The target is the bacterial UPF0235 protein EYP17_06265. Its site spans helices and loops and mixes acidic, basic and uncharged side chains.

Target sequence: MCIRVRVVPRAKEDKIEGFSPDRILRVRVAAPLEKNRANERLVRVLANALEVARSQVRIVVGRTAREKVVEVKGADPGALERLG

Starting nanobody: QVQLQESGGGLVQAGGSLRLSCTTSGFTFSSAYNSWFRQAPGEEREFVGRIDKSGGSTRYADSVKGRFTISRDNAKNTFYLQMNSLKTEDTAVYYCAAWIISEKTRYWGQGTQVTVSS

A model of the two together, with the target as the first chain:
């Protein structure tokens, strides 16, 4: 499945804030955007919430942008409901 | 009411094995996804592994794949985490959890400490 994500970097903590009305998942990460640091934390946060291995989570669009598309392989039905 | 309780934690030497149990009540395994998480001091709780509602499929975090195995015993309302080839990095409080599909709610156990010494 693919998820549209908006990353809020340099947050106090990693947190999934839920979907906007237009189905973009807002995620805060406790890392700056540069040098792949926010991406590493985003992958970790999503893998934990979706209960998949980190290797099942890939950023496929927008690796250097705040708005990204993330591919998740092998997520169960209802996984998105756990995100909020 | 949904309840989960971990047991089987303790102190073990690196390279050793330990089996955790999670005894459950208030739901059936076919109505839930059952998972293990762990939390090391100063870290966020992280996913370890899960068994599907059918019991036929498991998945694991990359860091434990090949070393940890989840199984269940429907008659005892219990699922397990078999931990082999333990490393000091595996030291954490281990939590079992159930996501109840119809309730769209996750329930947690109280946690059991696993300490791996070198």
């Amino acid at each position: 499945m693919c998820i549209r994500v908006r990353v809020v970097p340099r947050a106090k903590e990693d947190k999934i804030e839920g979907f906007s009305p237009d189905r973009i998942l807002r995620v805060r990460v406790a890392a700056p955007l540069e040098k792949n640091r926010a991406n590493e934390r985003l992958v970790r946060v999503l893998a934990n919430a979706l209960e998949v291995a980190r290797s099942q989570v890939r950023i496929v669009v927008g690796r250097t942008a705040r708005e990204k598309v993330v591919e998740v392989k092998g997520a169960d039905p209802g996984a998105l409901e756990r995100l909020g | 009411q949904v309840q989960l309780q971990e047991s089987g934690g303790g102190l073990v030497q690196a390279g050793g094995s330990l089996r955790l149990s999670c005894t459950t009540s208030g739901f059936t395994f076919s109505s839930a996804y059952n998972s293990w998480f762990r939390q090391a001091p100063g870290e966020e709780r992280e996913f370890v592994g899960r068994i599907d509602k059918s019991g036929g499929s498991t998945r694991y975090a990359d860091s434990v794949k090949g070393r940890f195995t989840i199984s269940r015993d429907n008659a005892k309302n219990t699922f397990y985490l078999q931990m082999n080839s333990l490393k000091t990095e595996d030291t954490a409080v281990y939590y079992c959890a159930a996501w109840i599909i119809s309730e769209k709610t996750r329930y947690w156990g109280q946690g059991t400490q696993v300490t791996v010494s070198s």

Every structure and outcome here is computed, and none rests on a binding measurement. Numbering is sequential along each chain, not by an antibody scheme. Each candidate makes swaps in the parent, the best binder so far.

What happens with Y33F and K104D, when CDR1's Y33 rests on target D76 and CDR3's K104 forms a salt bridge with target E81?

Prediction: Predicted affinity falls sharply, and no reliable pose emerges. Aspartate may repel target E81, though the lost hydroxyl could also matter.

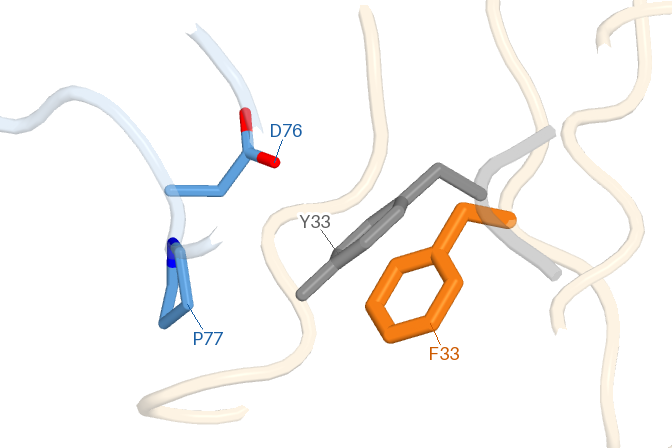
Y33F overlaid on the parent's pose near target D76 and P77, with the old side chain gray, the new orange and target residues blue. Here and below, any dashes link polar atoms that lie close in one sampled model; the description keeps to bonds found in a majority of the models.

CDR2's R59 touches target V52 and hydrogen-bonds to the target's G74 backbone, while CDR3's R106 pairs with target E51 near target R82. What do R59H and R106E do?

Prediction: The modelled interaction gets much weaker, with no dependable pose. Reversing the charge at 106 probably turns attraction to target E51 into repulsion.

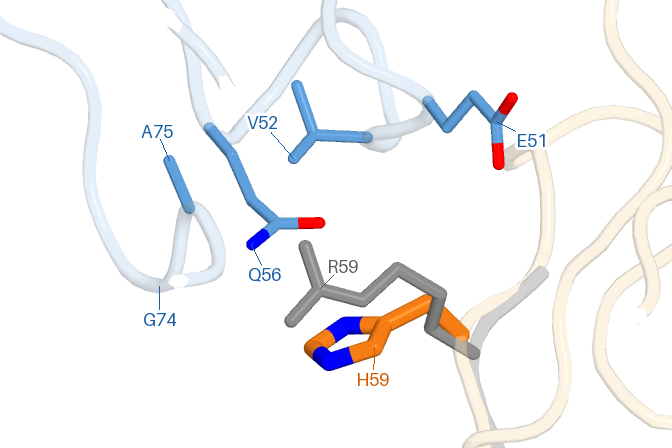
R59H overlaid on the parent's pose, by target V52, Q56 and G74.

Target E51 takes a hydrogen bond from CDR1's S35 and a salt bridge from binder R106. How do S35K and R106W fare?

Prediction: The pair is computed to be unfavorable, and placement is uncertain. Lysine may be unable to replace the arginine's bridge.

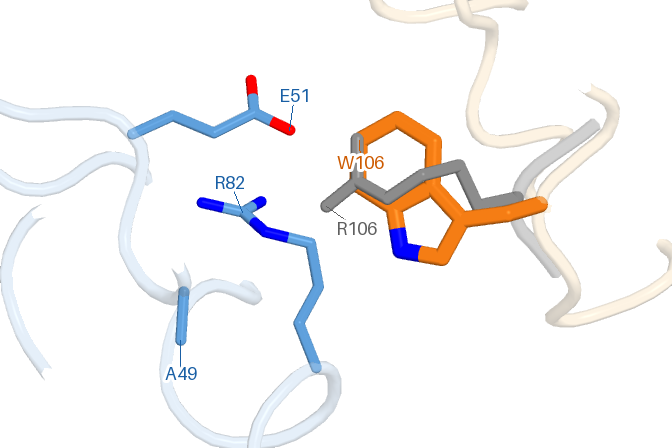
R106W overlaid on the parent's pose, by target A49, E51 and R82.

What about Y33N and R50N? Binder Y33 lies against target D76, and CDR2's R50 bridges target E51 and D76, close to target R82.

Prediction: Predicted affinity rises greatly, making this the parent. N50 hydrogen-bonds to target E51, N33 only grazes target D76, and binder R59 shifts its packing from target V52 to D76. Relief of crowding or of repulsion from target R82 may outweigh the lost bridges.

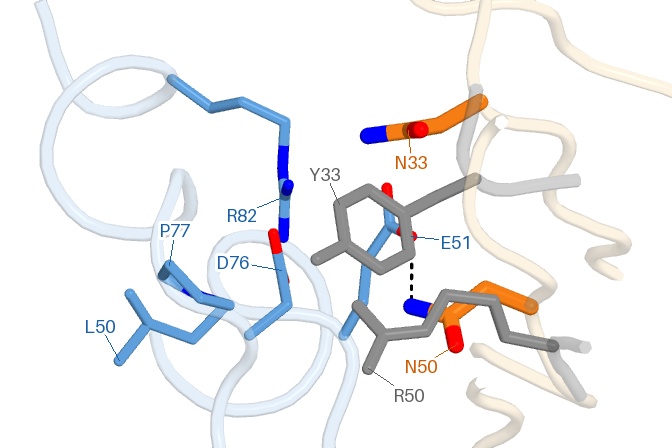
R50N and Y33N near target E51, D76 and R82.

Suppose S35G removes the hydroxyl bonded to target E51, and K104F the charge paired with target E81. What follows?

Prediction: A large fall in predicted affinity, without a trustworthy pose. Losing polar partners for both acids is a plausible cause.

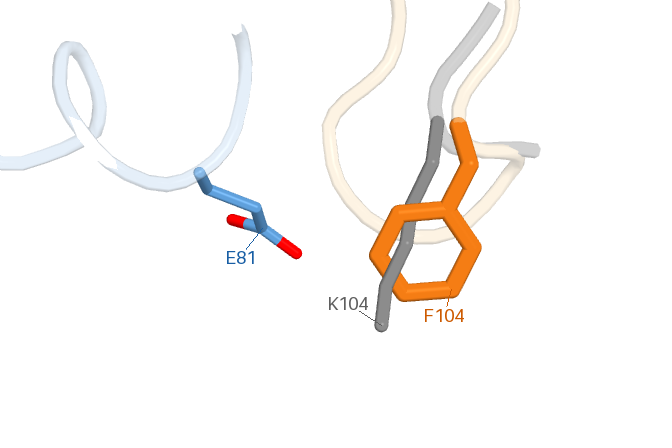
K104F overlaid on the parent's pose, by target E81.

Binder R59 now meets the target's G74 backbone and D76, and binder R106 still bridges target E51. Where do R59Y and R106K lead?

Prediction: To a far weaker modelled interaction and an unsettled pose. Lysine may lack arginine's reach despite sharing its charge, or tyrosine may fit poorly.

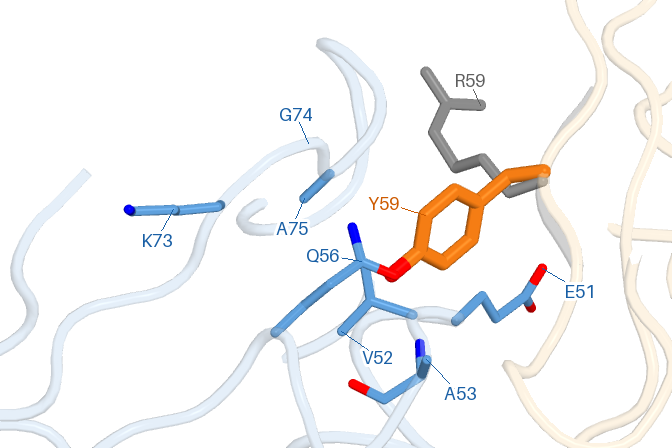
R59Y overlaid on the parent's pose, by target V52, Q56 and G74.

What if R59N replaces that same partner of target G74 and D76, while I101Y changes a CDR3 residue with no lasting contact?

Prediction: The modelled interaction gets stronger, and both swaps carry forward. N59 keeps the backbone bond, touches target V52 and hydrogen-bonds to target Q56. Y101 bonds to target D76 and lies against target P77. Binder N33, N50 and W99 gain contacts with the target's D76, E51 backbone and E81, respectively. Either swap could be improving the fit.

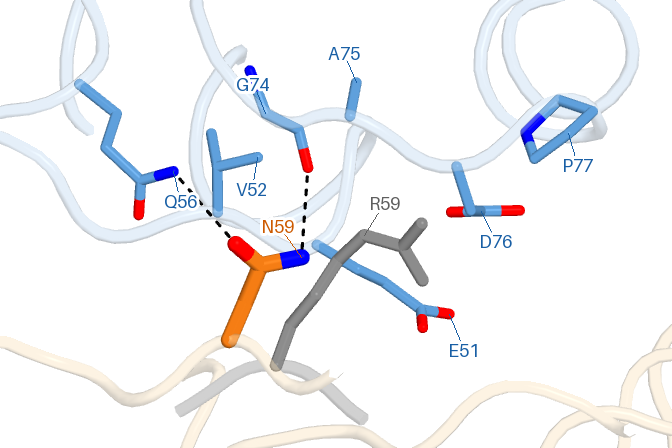
R59N near target V52, Q56, G74 and D76.

Binder N50 bonds to target E51, and binder Y101 engages target D76 and P77. What comes of N50R and Y101D?

Prediction: Predicted affinity holds about level, and the parent stays. R50 bridges target E51 and D76 again, perhaps offsetting the contacts lost at binder positions 33, 59 and 101.

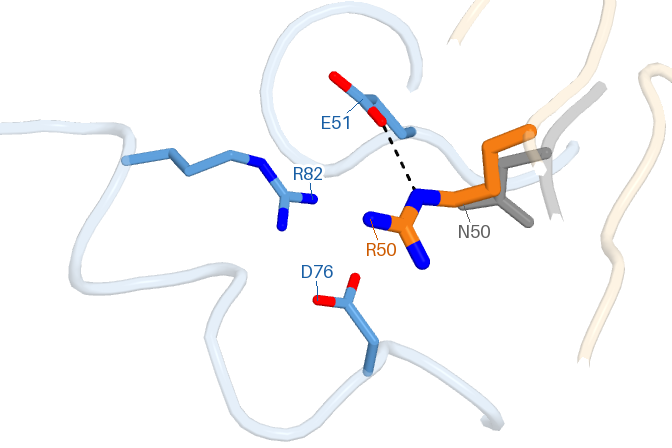
N50R near target E51, D76 and R82.

How about N50E and R106Q, which replace a hydrogen-bonding partner and a salt-bridging partner of target E51?

Prediction: They are computed to be strongly unfavorable, leaving no clear pose. Adding an acid while removing a base probably makes the binder too negative opposite target E51.

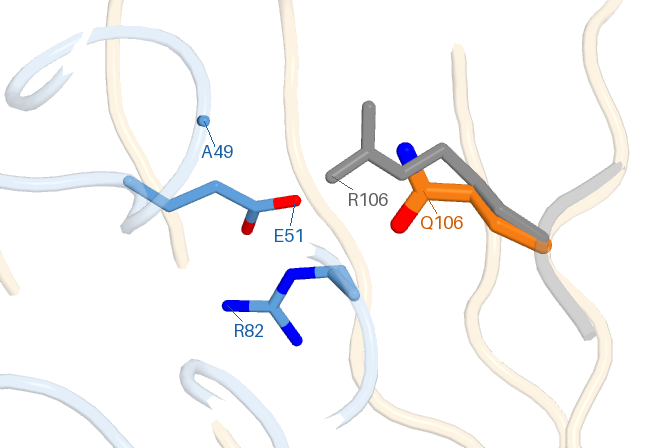
R106Q overlaid on the parent's pose, by target A49, E51 and R82.

CDR1's N34 has no persistent contact, whereas binder N59 meets target V52, Q56 and G74. What do N34P and N59R bring?

Prediction: Predicted affinity falls. R59 reaches target G74 and D76 but gives up V52 and Q56, and binder N33 and N50 lose hydrogen bonds. P34 makes no steady contact but might distort the backbone.

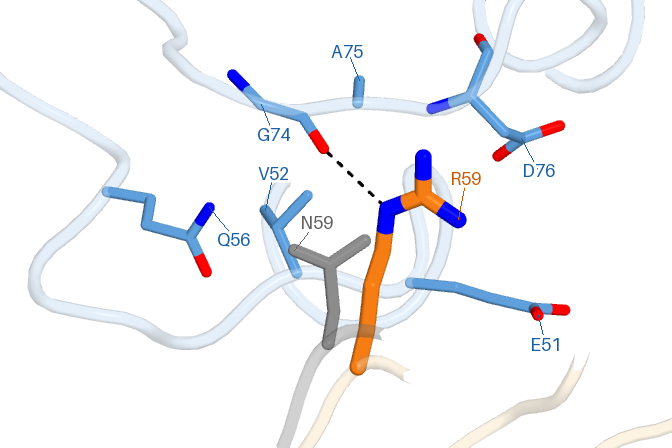
N59R near target V52, Q56, G74 and D76.

And if N59R, at that contact with target V52, Q56 and G74, comes instead with R106Q, at the bridge to target E51?

Prediction: The modelled interaction gets much weaker. R59 behaves as before, and Q106 hardly reaches target E51 or R82. The steeper drop suggests that the bridge matters.

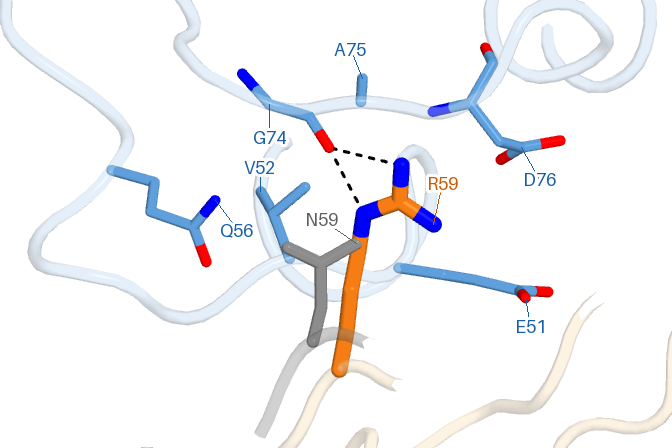
N59R with target E51, V52, Q56 and G74.

Binder S35 bonds to target E51, and CDR3's W99 leans on target E81 and R82. What is the effect of S35K and W99D?

Prediction: Predicted affinity falls, and the pose shifts. K35 bridges target E51 and D76, but D99 sits near that same E51, and binder F47 stops packing against target N48. Repulsion and lost aromatic packing likely outweigh the new bridges.

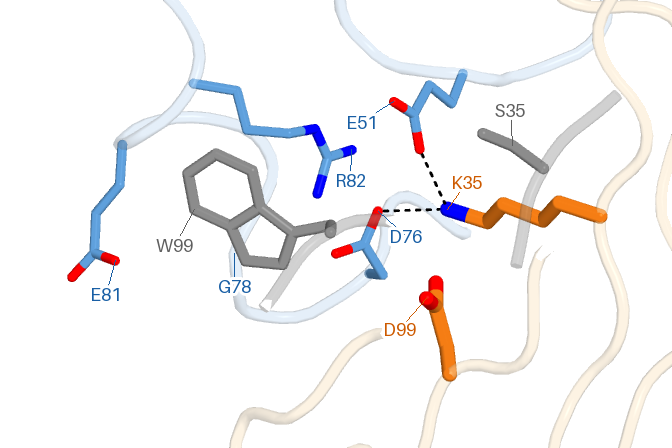
S35K and W99D near target E51, D76, E81 and R82.

What should we expect from Y101Q and R106F, where the tyrosine meets target D76 and P77 and the arginine pairs with target E51?

Prediction: The combination is computed to be very unfavorable, and the binder cannot be placed reliably. Phenylalanine's inability to form a salt bridge may explain part of this.

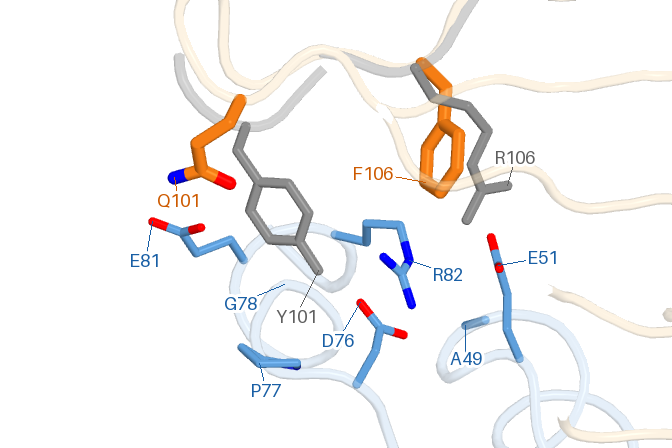
R106F and Y101Q overlaid on the parent's pose, by target E51, D76, P77 and R82.

Neither binder N34 nor CDR2's S57 holds a steady contact. What happens with N34K and S57T?

Prediction: Predicted affinity rises, giving a new parent. T57 settles against target D76, while K34 stays off the target. Binder N33 switches its hydrogen bond from target D76 to E51, and binder N50 now bonds to both acids, though it loses its backbone bond and binder W99 leaves target E81. Threonine's added methyl may help, but so might an indirect effect of K34.

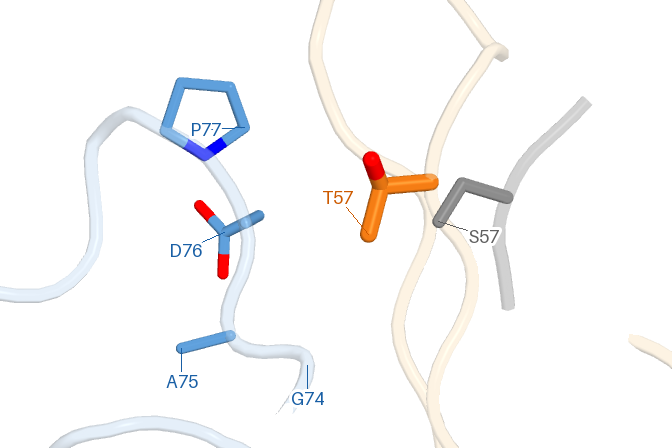
S57T near target G74, A75, D76 and P77.

With binder N33 bonded to target E51 and binder W99 against target R82, how do N33Y and W99D turn out?

Prediction: The modelled interaction gets far weaker, with no credible pose. Tyrosine may crowd the polar network, and aspartate puts negative charge near an acidic patch.

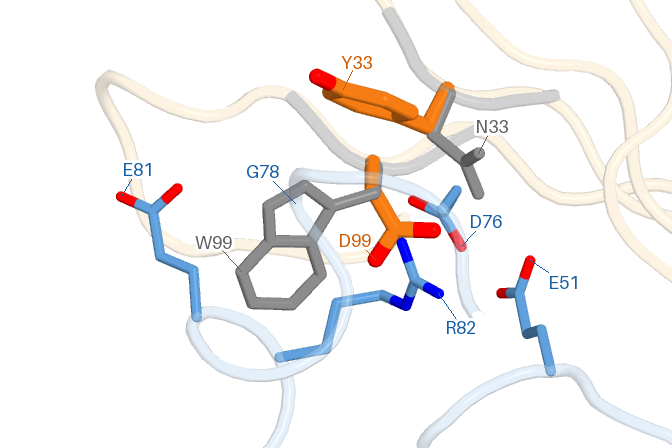
N33Y and W99D overlaid on the parent's pose, by target E51, D76 and R82.

Binder N59 still meets target V52, Q56 and G74, but binder K104 no longer has a regular partner. What about N59T and K104W?

Prediction: Predicted affinity falls steeply. W104 touches target E81, but T59 keeps only target V52, and binder N33 and N50 lose bonds to target E51 and D76, respectively. The added packing seems not to repay the lost hydrogen bonds.

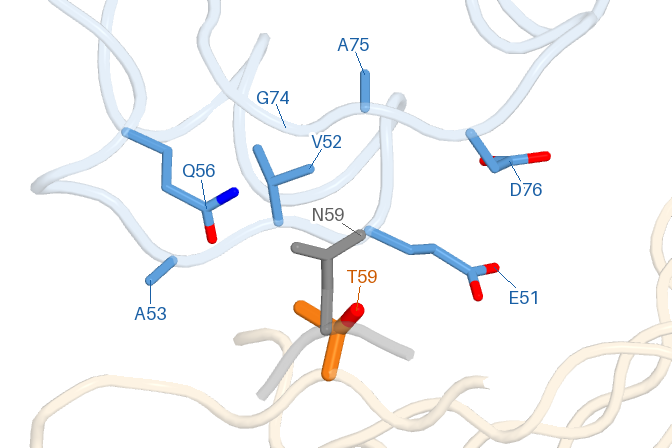
N59T near target V52, Q56 and G74.

What do N50R and Y101I do, now that binder N50 bonds to target E51 and D76 and binder Y101 rests on target G78 and E81?

Prediction: They are computed to be highly unfavorable. R50 bridges target D76 but approaches target R82, I101 loses touch, and binder D52 and T57 leave target D76. Arginine may disrupt this parent's arrangement, although the missing ring could share the blame.

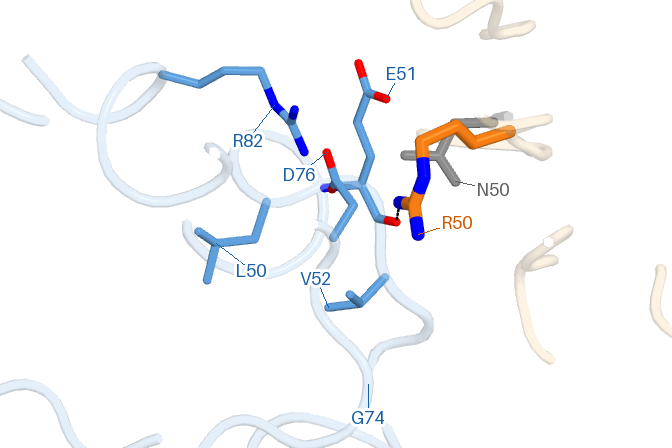
N50R near target E51, D76 and R82.

Suppose N50R and N59R replace the amides facing target E51 and D76 and target V52, Q56 and G74. What results?

Prediction: A much weaker modelled interaction. R50 bridges both acids and binder Y101 gains hydrogen bonds, yet R59 retains only target G74, and binder D52 and T57 again leave target D76. The long side chains apparently fit less well here.

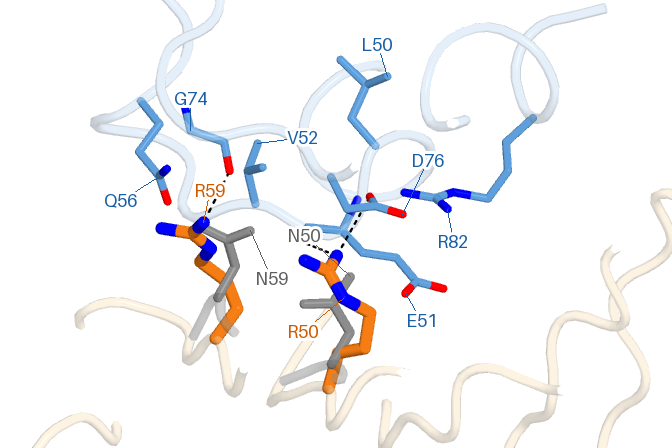
N50R and N59R near target E51, Q56, G74, D76 and R82.

The best design overall carries Y33N, N34K, R50N, S57T, R59N and I101Y. Its predicted affinity is far above the start's, and its interface is modelled with confidence.

Final sequence: QVQLQESGGGLVQAGGSLRLSCTTSGFTFSSANKSWFRQAPGEEREFVGNIDKSGGTTNYADSVKGRFTISRDNAKNTFYLQMNSLKTEDTAVYYCAAWIYSEKTRYWGQGTQVTVSS

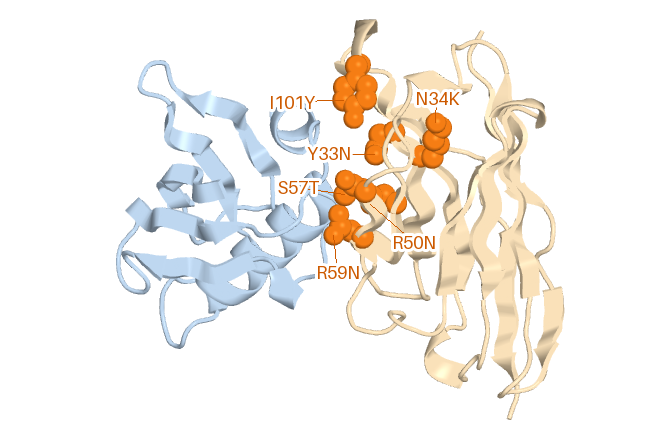
The whole final complex, with the target pale blue, the binder pale orange and side chains that differ from the start as orange spheres.

So what does this target want? The predictions favor compact polar side chains at binder positions 33, 35 and 50 around target E51, with arginine at 106 supplying the salt bridge. They favor binder N50 and T57 against target D76, asparagine at 59 for target V52, Q56 and G74, and aromatic rings at 99 and 101 against target R82, G78 and E81. Binder F37 and F47 pack around target E51, and binder E44, E46 and D62 meet target R41, R54 and S55, though none of these is varied.

The predictions disfavor replacing binder R106, putting acids at 50 or 99, and restoring arginine at 59. Restoring it at 50 is at best neutral, despite its salt bridges. Because the swaps all come in pairs, each single-position preference remains an inference.